# Editing a nanobody against a DUF5615 domain-containing protein

The surface this nanobody covers, on a DUF5615 domain-containing protein from Bacteroidota, combines strands, a helical stretch and a loop. Several arginines lie alongside a hydrophobic patch on the strands.

Target sequence: MKILANENFPKASIQWLRERHVDIISVGEHYSGSKDEEVMNLAIQENRTILTFDRDYGELIFKKGYKPLAGVVYFRWNSFTPEAPGQFIHELLTNADVQLTGNFSVIDENFIIRQRKI

Starting nanobody: QVQLQESGGGLVQAGGSLRLSCAASGSDVEISFVTWYRQAPGKQREWVATMDMDGSTKYASSVEGRFTLSRDNAKNTVYLQMNSLKPEDTAVYYCNLDNLIDEYWGQGTQVTVSS

Here is the predicted structure of the unmutated complex.
Amino acid sequence: MKILANENFPKASIQWLRERHVDIISVGEHYSGSKDEEVMNLAIQENRTILTFDRDYGELIFKKGYKPLAGVVYFRWNSFTPEAPGQFIHELLTNADVQLTGNFSVIDENFIIRQRKI
Amino acid sequence: QVQLQESGGGLVQAGGSLRLSCAASGSDVEISFVTWYRQAPGKQREWVATMDMDGSTKYASSVEGRFTLSRDNAKNTVYLQMNSLKPEDTAVYYCNLDNLIDEYWGQGTQVTVSS
């Protein structure tokens, strides 16, 4: 699983995942200030799953027709420890019942996952 | 523009039944998560039941076995059949439609269960 963390994804979560050998690139480290369309194109080019707190990615996929087939994970979270998104994503990566590839996945504050095919 | 219209509320005696409807225009219930919530006076809004895009359903423990979700895709409508009603079910019931891009709410419909 190759990941692209959007700019607002917490640094503590990125570090937590890297310590567990997850292949993750951070927009905030290498592409700061990139527009969502640019992040989307990078994810498509490199076949990376996007992690984001920004709802705009749903519009890019379903209204604008982008096809990030490695998947997008959108956290609808307002309050969390900086490590929590990374810890939760790591659990999903080991869960055979959840497929991130090919899906727009929305995670709410109760950890309920809702998915829509890309 | 998406609009949700709830209907079917009213006054009913304990043990009775009502069927709530949530009719959508401008967005399809078939490609949405459809959820009913309720709010009694002076209380926080509570989850009642959800139907996901594949038609599978989940219910709060307080209503399971008594309430049933269904949908009619041709009418773009979701129904909540409420049986064996109790005074504790008295609340304003709200329909929520979420297609994972946008979320929509109805205005609510009052359900009152008399003892």
């Amino acid at each position: 699983m190759k990941i692209l963390a959007n700019e607002n994804f917490p640094k503590a979560s990125i570090q937590w995942l890297r310590e567990r050998h997850v292949d993750i690139i951070s927009v905030g480290e290498h592409y700061s200030g990139s527009k969502d369309e640019e992040v989307m194109n990078l994810a498509i080019q490199e076949n990376r799953t996007i992690l984001t707190f920004d709802r705009d990615y749903g519009e890019l996929i379903f209204k604008k027709g982008y096809k990030p087939l490695a998947g997008v994970v959108y956290f609808r979270w307002n309050s969390f420890t900086p490590e929590a998104p990374g810890q939760f994503i790591h659990e999903l990566l080991t869960n055979a019942d959840v497929q991130l590839t090919g899906n727009f996945s929305v995670i709410d504050e109760n950890f309920i996952i809702r998915q829509r095919k890309i | 523009q998406v609009q949700l219209q709830e209907s079917g509320g009213g006054l009913v005696q304990a043990g009775g039944s009502l069927r709530l409807s949530c009719a959508a225009s401008g967005s399809d219930v078939e490609i949405s998560f459809v959820t009913w919530y309720r709010q009694a006076p002076g209380k926080q809004r509570e989850w009642v039941a959800t139907m996901d895009m594949d038609g599978s359903t989940k219910y709060a423990s307080s209503v399971e076995g008594r309430f049933t979700l269904s949908r009619d895709n041709a009418k773009n409508t979701v129904y909540l059949q409420m049986n064996s009603l109790k005074p504790e079910d008295t609340a304003v019931y709200y329909c929520n439609l979420d297609n994972l891009i946008d979320e929509y709410w109805g205005q609510g419909t009052q359900v009152t269960v008399s003892s």

Numbering is sequential along each chain and follows no antibody scheme. Every structure and change in binding here is predicted rather than measured. Each round is compared with the working design, the best so far.

## Round 1: N99D

Problem: How does N99D, in CDR3, compare with the working design in predicted affinity?

Solution: It matches closely and is set aside. Asn99 hydrogen-bonds to target Arg116 through a backbone contact, while Asp99 only grazes that residue, so the bond seems dispensable.

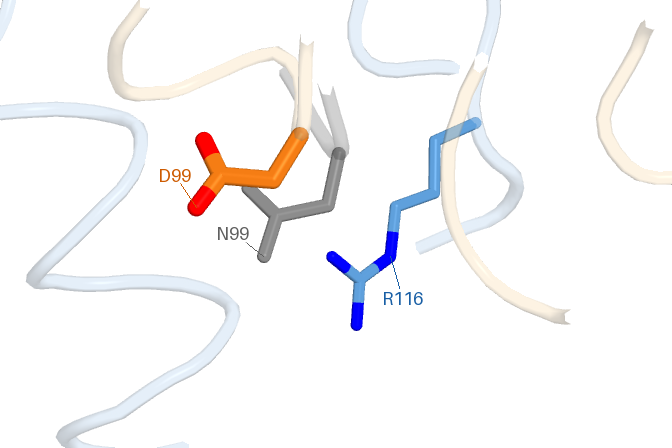
N99D beside target Arg116, with the old side chain gray, the new one orange and target residues blue. Each close-up shows one of several predicted models, with close polar atoms joined by dashes; only those that persist from model to model count as bonds in the text.

## Round 2: D102E

Problem: What does D102E, in CDR3, do to complex formation?

Solution: The prediction is little change, so Asp102 stays. The longer glutamate trades a salt bridge with target Arg55 for one with Lys63 and approaches the target's like-charged Glu59, apparently an even exchange.

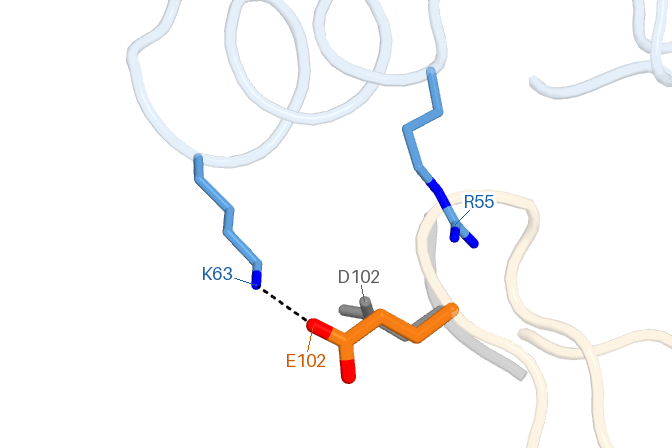
D102E with target Arg55 and Lys63.

## Round 3: F33Q and T35E

Problem: Do the CDR1 edits F33Q and T35E disrupt association?

Solution: Yes, predicted association suffers, and both are dropped. Phe33 rests against target Arg114, which Gln33 hardly reaches, and Glu35 loses threonine's faint contact there. Binder Asp52 replaces Asp98 as that arginine's salt-bridge partner. Neither edit can be blamed alone.

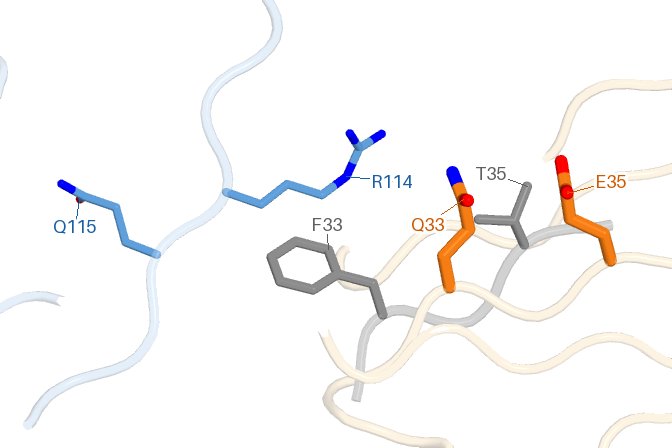
F33Q and T35E with target Arg114 and Gln115.

## Round 4: I31D

Problem: Is I31D, in CDR1, an upgrade or a downgrade?

Solution: It is a predicted upgrade and joins the working design. Both side chains only brush target Arg116, so direct contacts do not explain the gain. An acid may simply suit these positive surroundings.

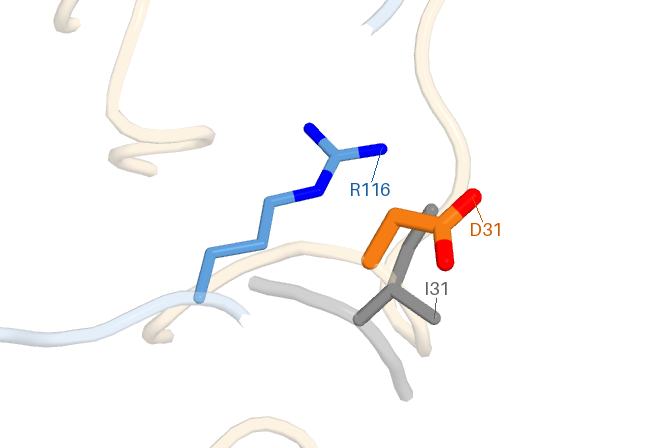
I31D with target Arg116.

## Round 5: E103I

Problem: Does E103I, in CDR3, outperform the working design?

Solution: It is predicted to, and is kept. Glu103 scarcely meets target Arg76, whereas Ile103 lies against it, plausibly using the arginine's hydrocarbon stem. Binder Asp102 adds packing with target Arg55, although binder Thr35 loses a hydrogen bond to target Arg114 and binder Ile101 leaves target Phe62.

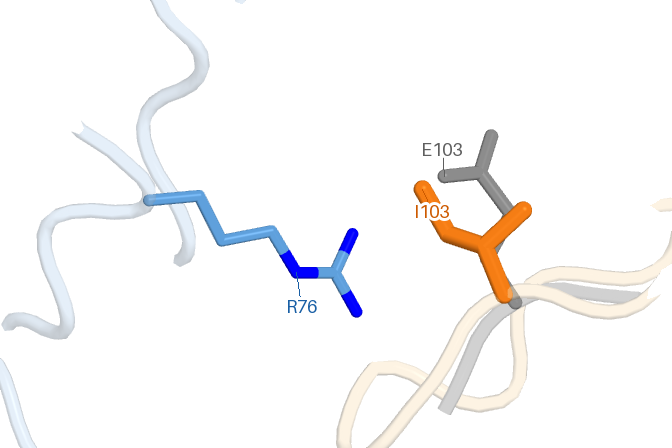
E103I with target Arg76.

## Round 6: F33E

Problem: How does F33E compare with the working design?

Solution: Its predicted affinity falls far short, so Phe33 stays. Glu33 keeps contact with target Arg114 and even adds a salt bridge. The likely loss is the flat aromatic face, a good partner for arginine.

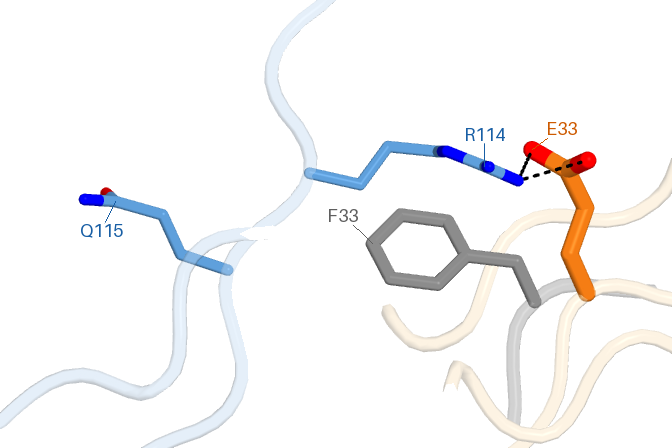
F33E with target Arg114 and Gln115.

## Round 7: M53I and N99D

Problem: How does M53I in CDR2, together with N99D, affect complex formation?

Solution: Formation is predicted to be favored, and both edits carry forward. Ile53 sits against target Arg116 as methionine does, while Asp99 again gives up the backbone hydrogen bond. These contacts leave the gain unexplained. N99D alone is neutral in round 1, which hints at the more rigid isoleucine, but M53I is not tested separately.

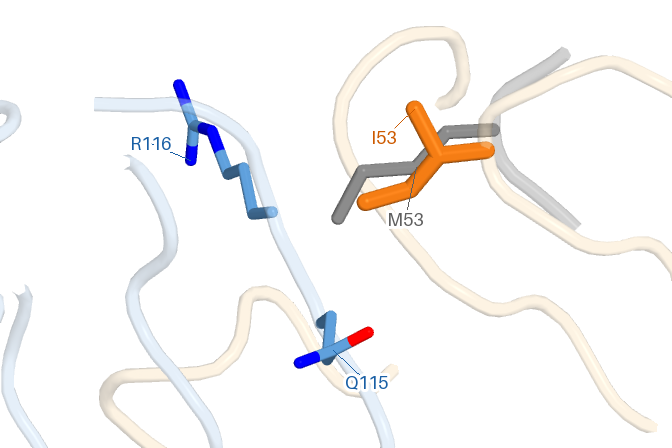
M53I with target Gln115 and Arg116.

## Round 8: F33L

Problem: Does F33L disrupt association?

Solution: Yes, severely in the prediction, and it is discarded. Leu33 still touches target Arg114, but that arginine's salt bridge shifts from binder Asp98 to Asp52. Binder Ile53 leaves target Arg116 and binder Leu100 leaves target Phe104, suggesting that the ring organizes its surroundings.

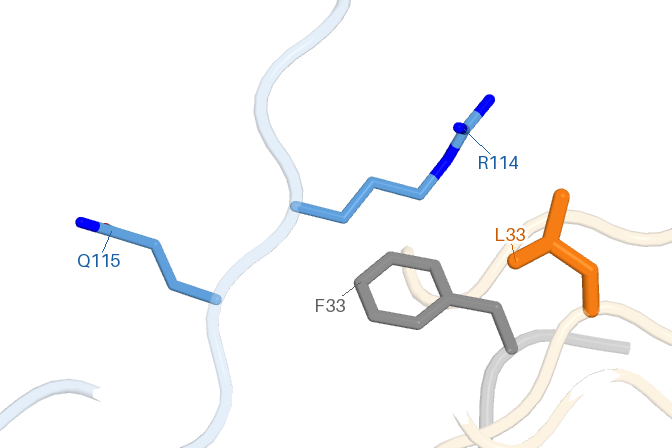
F33L with target Arg114 and Gln115.

## Round 9: F33V

Problem: Is F33V a step up or down?

Solution: It is a large predicted step down and is not kept. The small, branched valine also reaches target Arg114, yet brings the same salt-bridge switch and lost packing as leucine. Hydrophobicity alone appears insufficient.

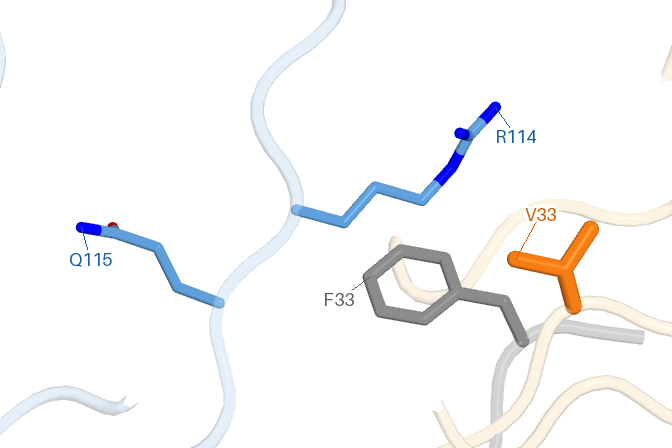
F33V with target Arg114 and Gln115.

## Round 10: D31Q

Problem: Does D31Q beat the working design?

Solution: No, predicted binding is on par, and Asp31 stays. In the current working design, Asp31 both packs against target Arg116 and forms a salt bridge with it. Gln31 keeps only the packing, so the charge looks optional.

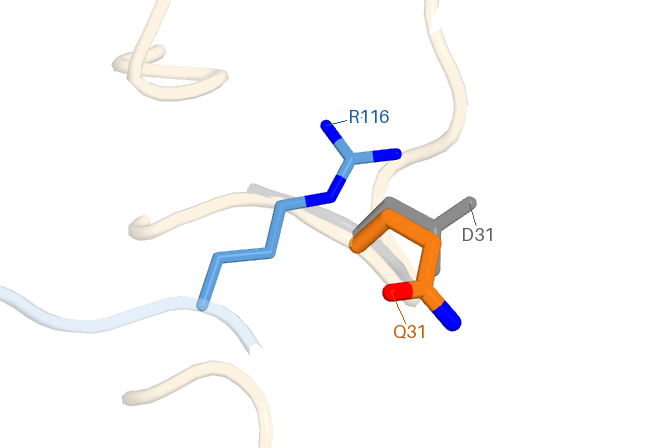
D31Q with target Arg116.

## Round 11: F33R

Problem: Where does F33R stand against the working design?

Solution: It is predicted to fall far behind and is dropped. The complex cannot be modelled reliably, so its contacts are unknown. Repulsion from target Arg114, the ring's usual partner, is one possibility.

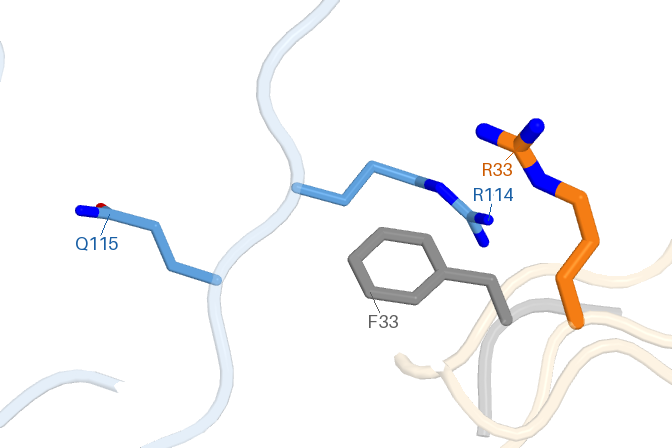
F33R with target Arg114 and Gln115.

## Round 12: L100I

Problem: What should L100I, in CDR3, do to complex formation?

Solution: Formation is predicted to be disfavored, so Leu100 remains. Leucine nestles against target Phe104, Val106, Arg114, Gln115 and Arg116. Isoleucine keeps these and adds target Phe62 and a backbone hydrogen bond to Arg76, while binder Ile101 shifts its packing from target Lys63 to Arg55. Branching nearer the backbone may disturb the loop's fit.

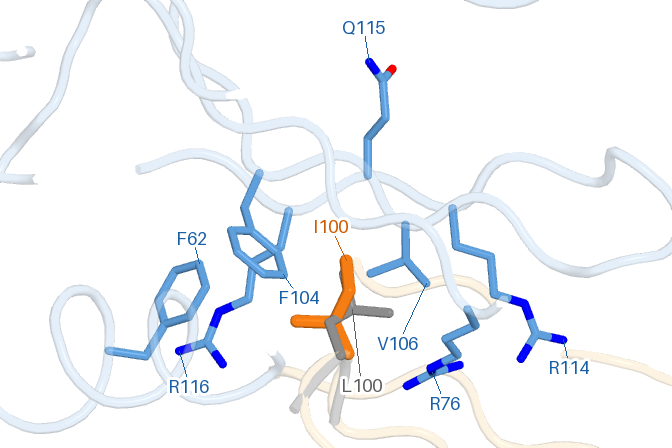
L100I with target Phe62, Arg76, Phe104, Val106, Arg114, Gln115 and Arg116.

## Round 13: D31Y

Problem: Does D31Y disrupt association?

Solution: No, computed association is essentially unaffected, and Asp31 remains. Tyr31 leans on target Arg116 without the salt bridge, and binder Ile101 loses contact with target Lys63. Position 31 seems tolerant of size.

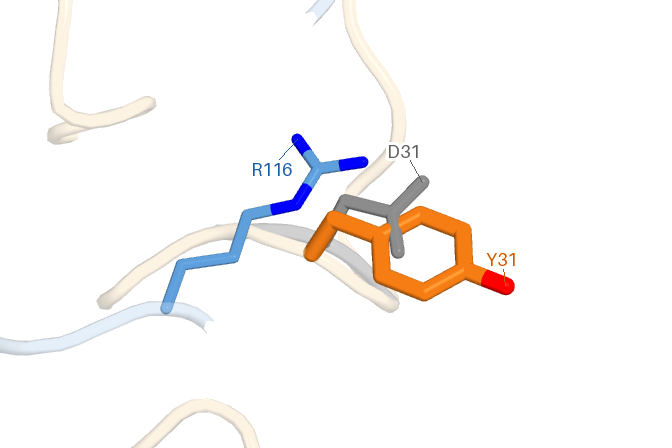
D31Y with target Arg116.

## Round 14: L100F and I103Y

Problem: Are L100F and I103Y together an upgrade or a downgrade?

Solution: They are a large predicted downgrade, and neither is kept. Phe100 retains leucine's partners and adds target Phe62. Tyr103 keeps the packing with target Arg76 and adds a hydrogen bond. The contacts do not explain the loss; crowding by either larger ring might.

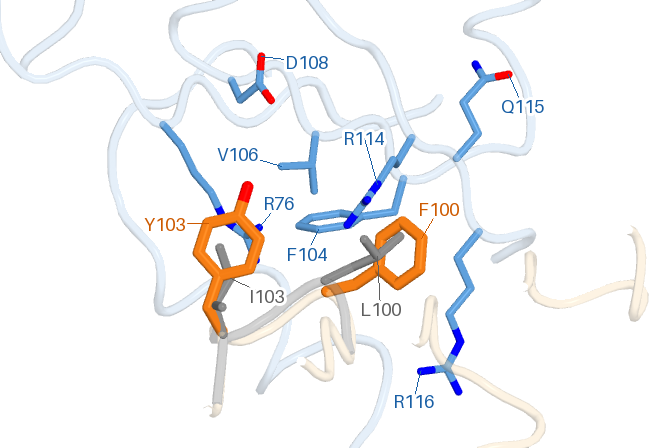
L100F and I103Y with target residues including Arg76, Phe104, Val106 and Arg114.

## Round 15: F33M

Problem: Is it fair to say that F33M outperforms the working design?

Solution: No, it is predicted to underperform badly and is set aside. Flexible Met33 maintains contact with target Arg114 but repeats the rearrangement seen with F33L, again suggesting that shape matters.

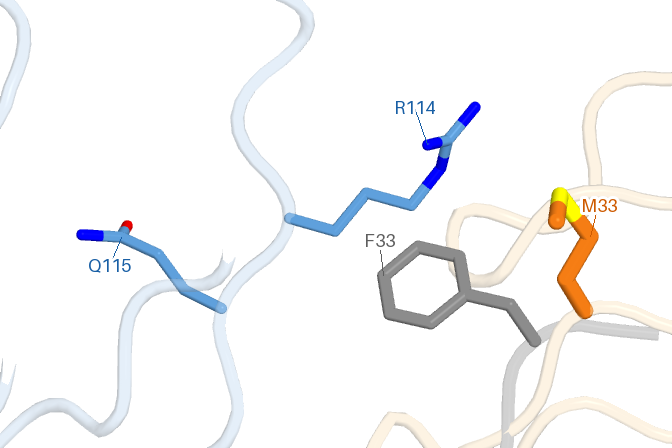
F33M with target Arg114 and Gln115.

## Round 16: F33E

Problem: How does F33E compare now that the working design carries Ile53 and Asp99?

Solution: Its predicted affinity again falls far short, and Phe33 stays. Glu33 adds a salt bridge to its contact with target Arg114, while binder Ile53 loses target Arg116. Charge pairing apparently cannot replace the ring.

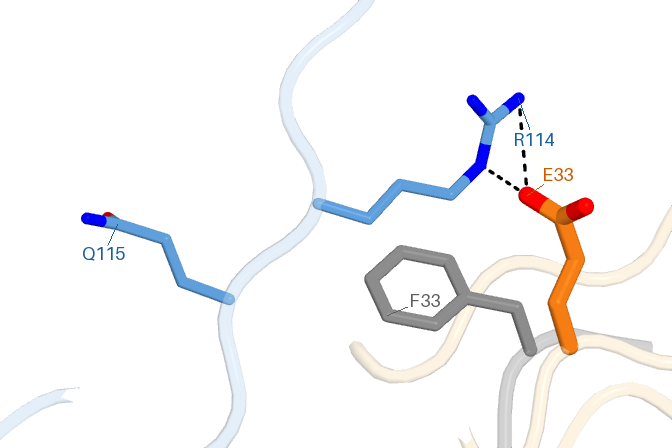
F33E with target Arg114 and Gln115.

## The final design: I31D, M53I, N99D and E103I

The best design emerges from round 7. It is predicted to bind far better than the start, and its interface is modelled with confidence.

Final sequence: QVQLQESGGGLVQAGGSLRLSCAASGSDVEDSFVTWYRQAPGKQREWVATMDIDGSTKYASSVEGRFTLSRDNAKNTVYLQMNSLKPEDTAVYYCNLDDLIDIYWGQGTQVTVSS

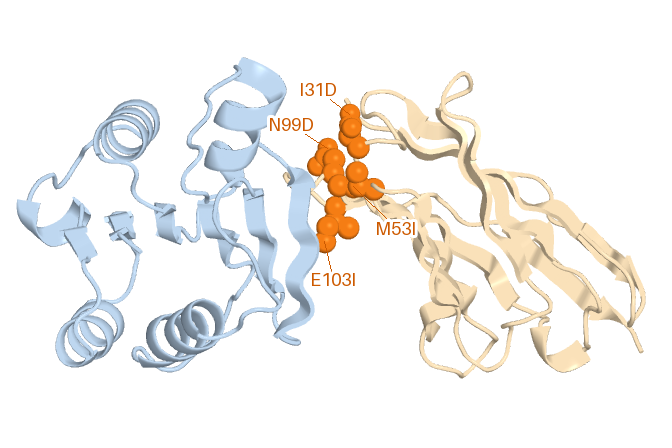
The final complex, with the target pale blue, the binder pale orange and side chains that differ from the start as orange spheres.

## What this target wants

The predictions favor a binder that packs against the target's arginines as well as pairing with their charges. In CDR3, Leu100 covers the strand patch around target Phe104 and Val106, Ile101 meets the target helix at Gly58, Glu59 and Lys63, and nonpolar Ile103 lies against target Arg76. Binder Asp98 forms salt bridges with target Arg76 and Arg114, and binder Asp102 with target Arg55, though glutamate serves about equally at 102.

Target Arg116 is also met by binder Ile53 and position 31, where aspartate, glutamine and tyrosine, each bearing a polar group, fare alike.

The clearest predicted preference is for binder Phe33 against target Arg114. The predictions argue against aliphatic or charged replacements there, against isoleucine at binder position 100, and against aromatic rings at 100 and 103 together, even when such edits add contacts.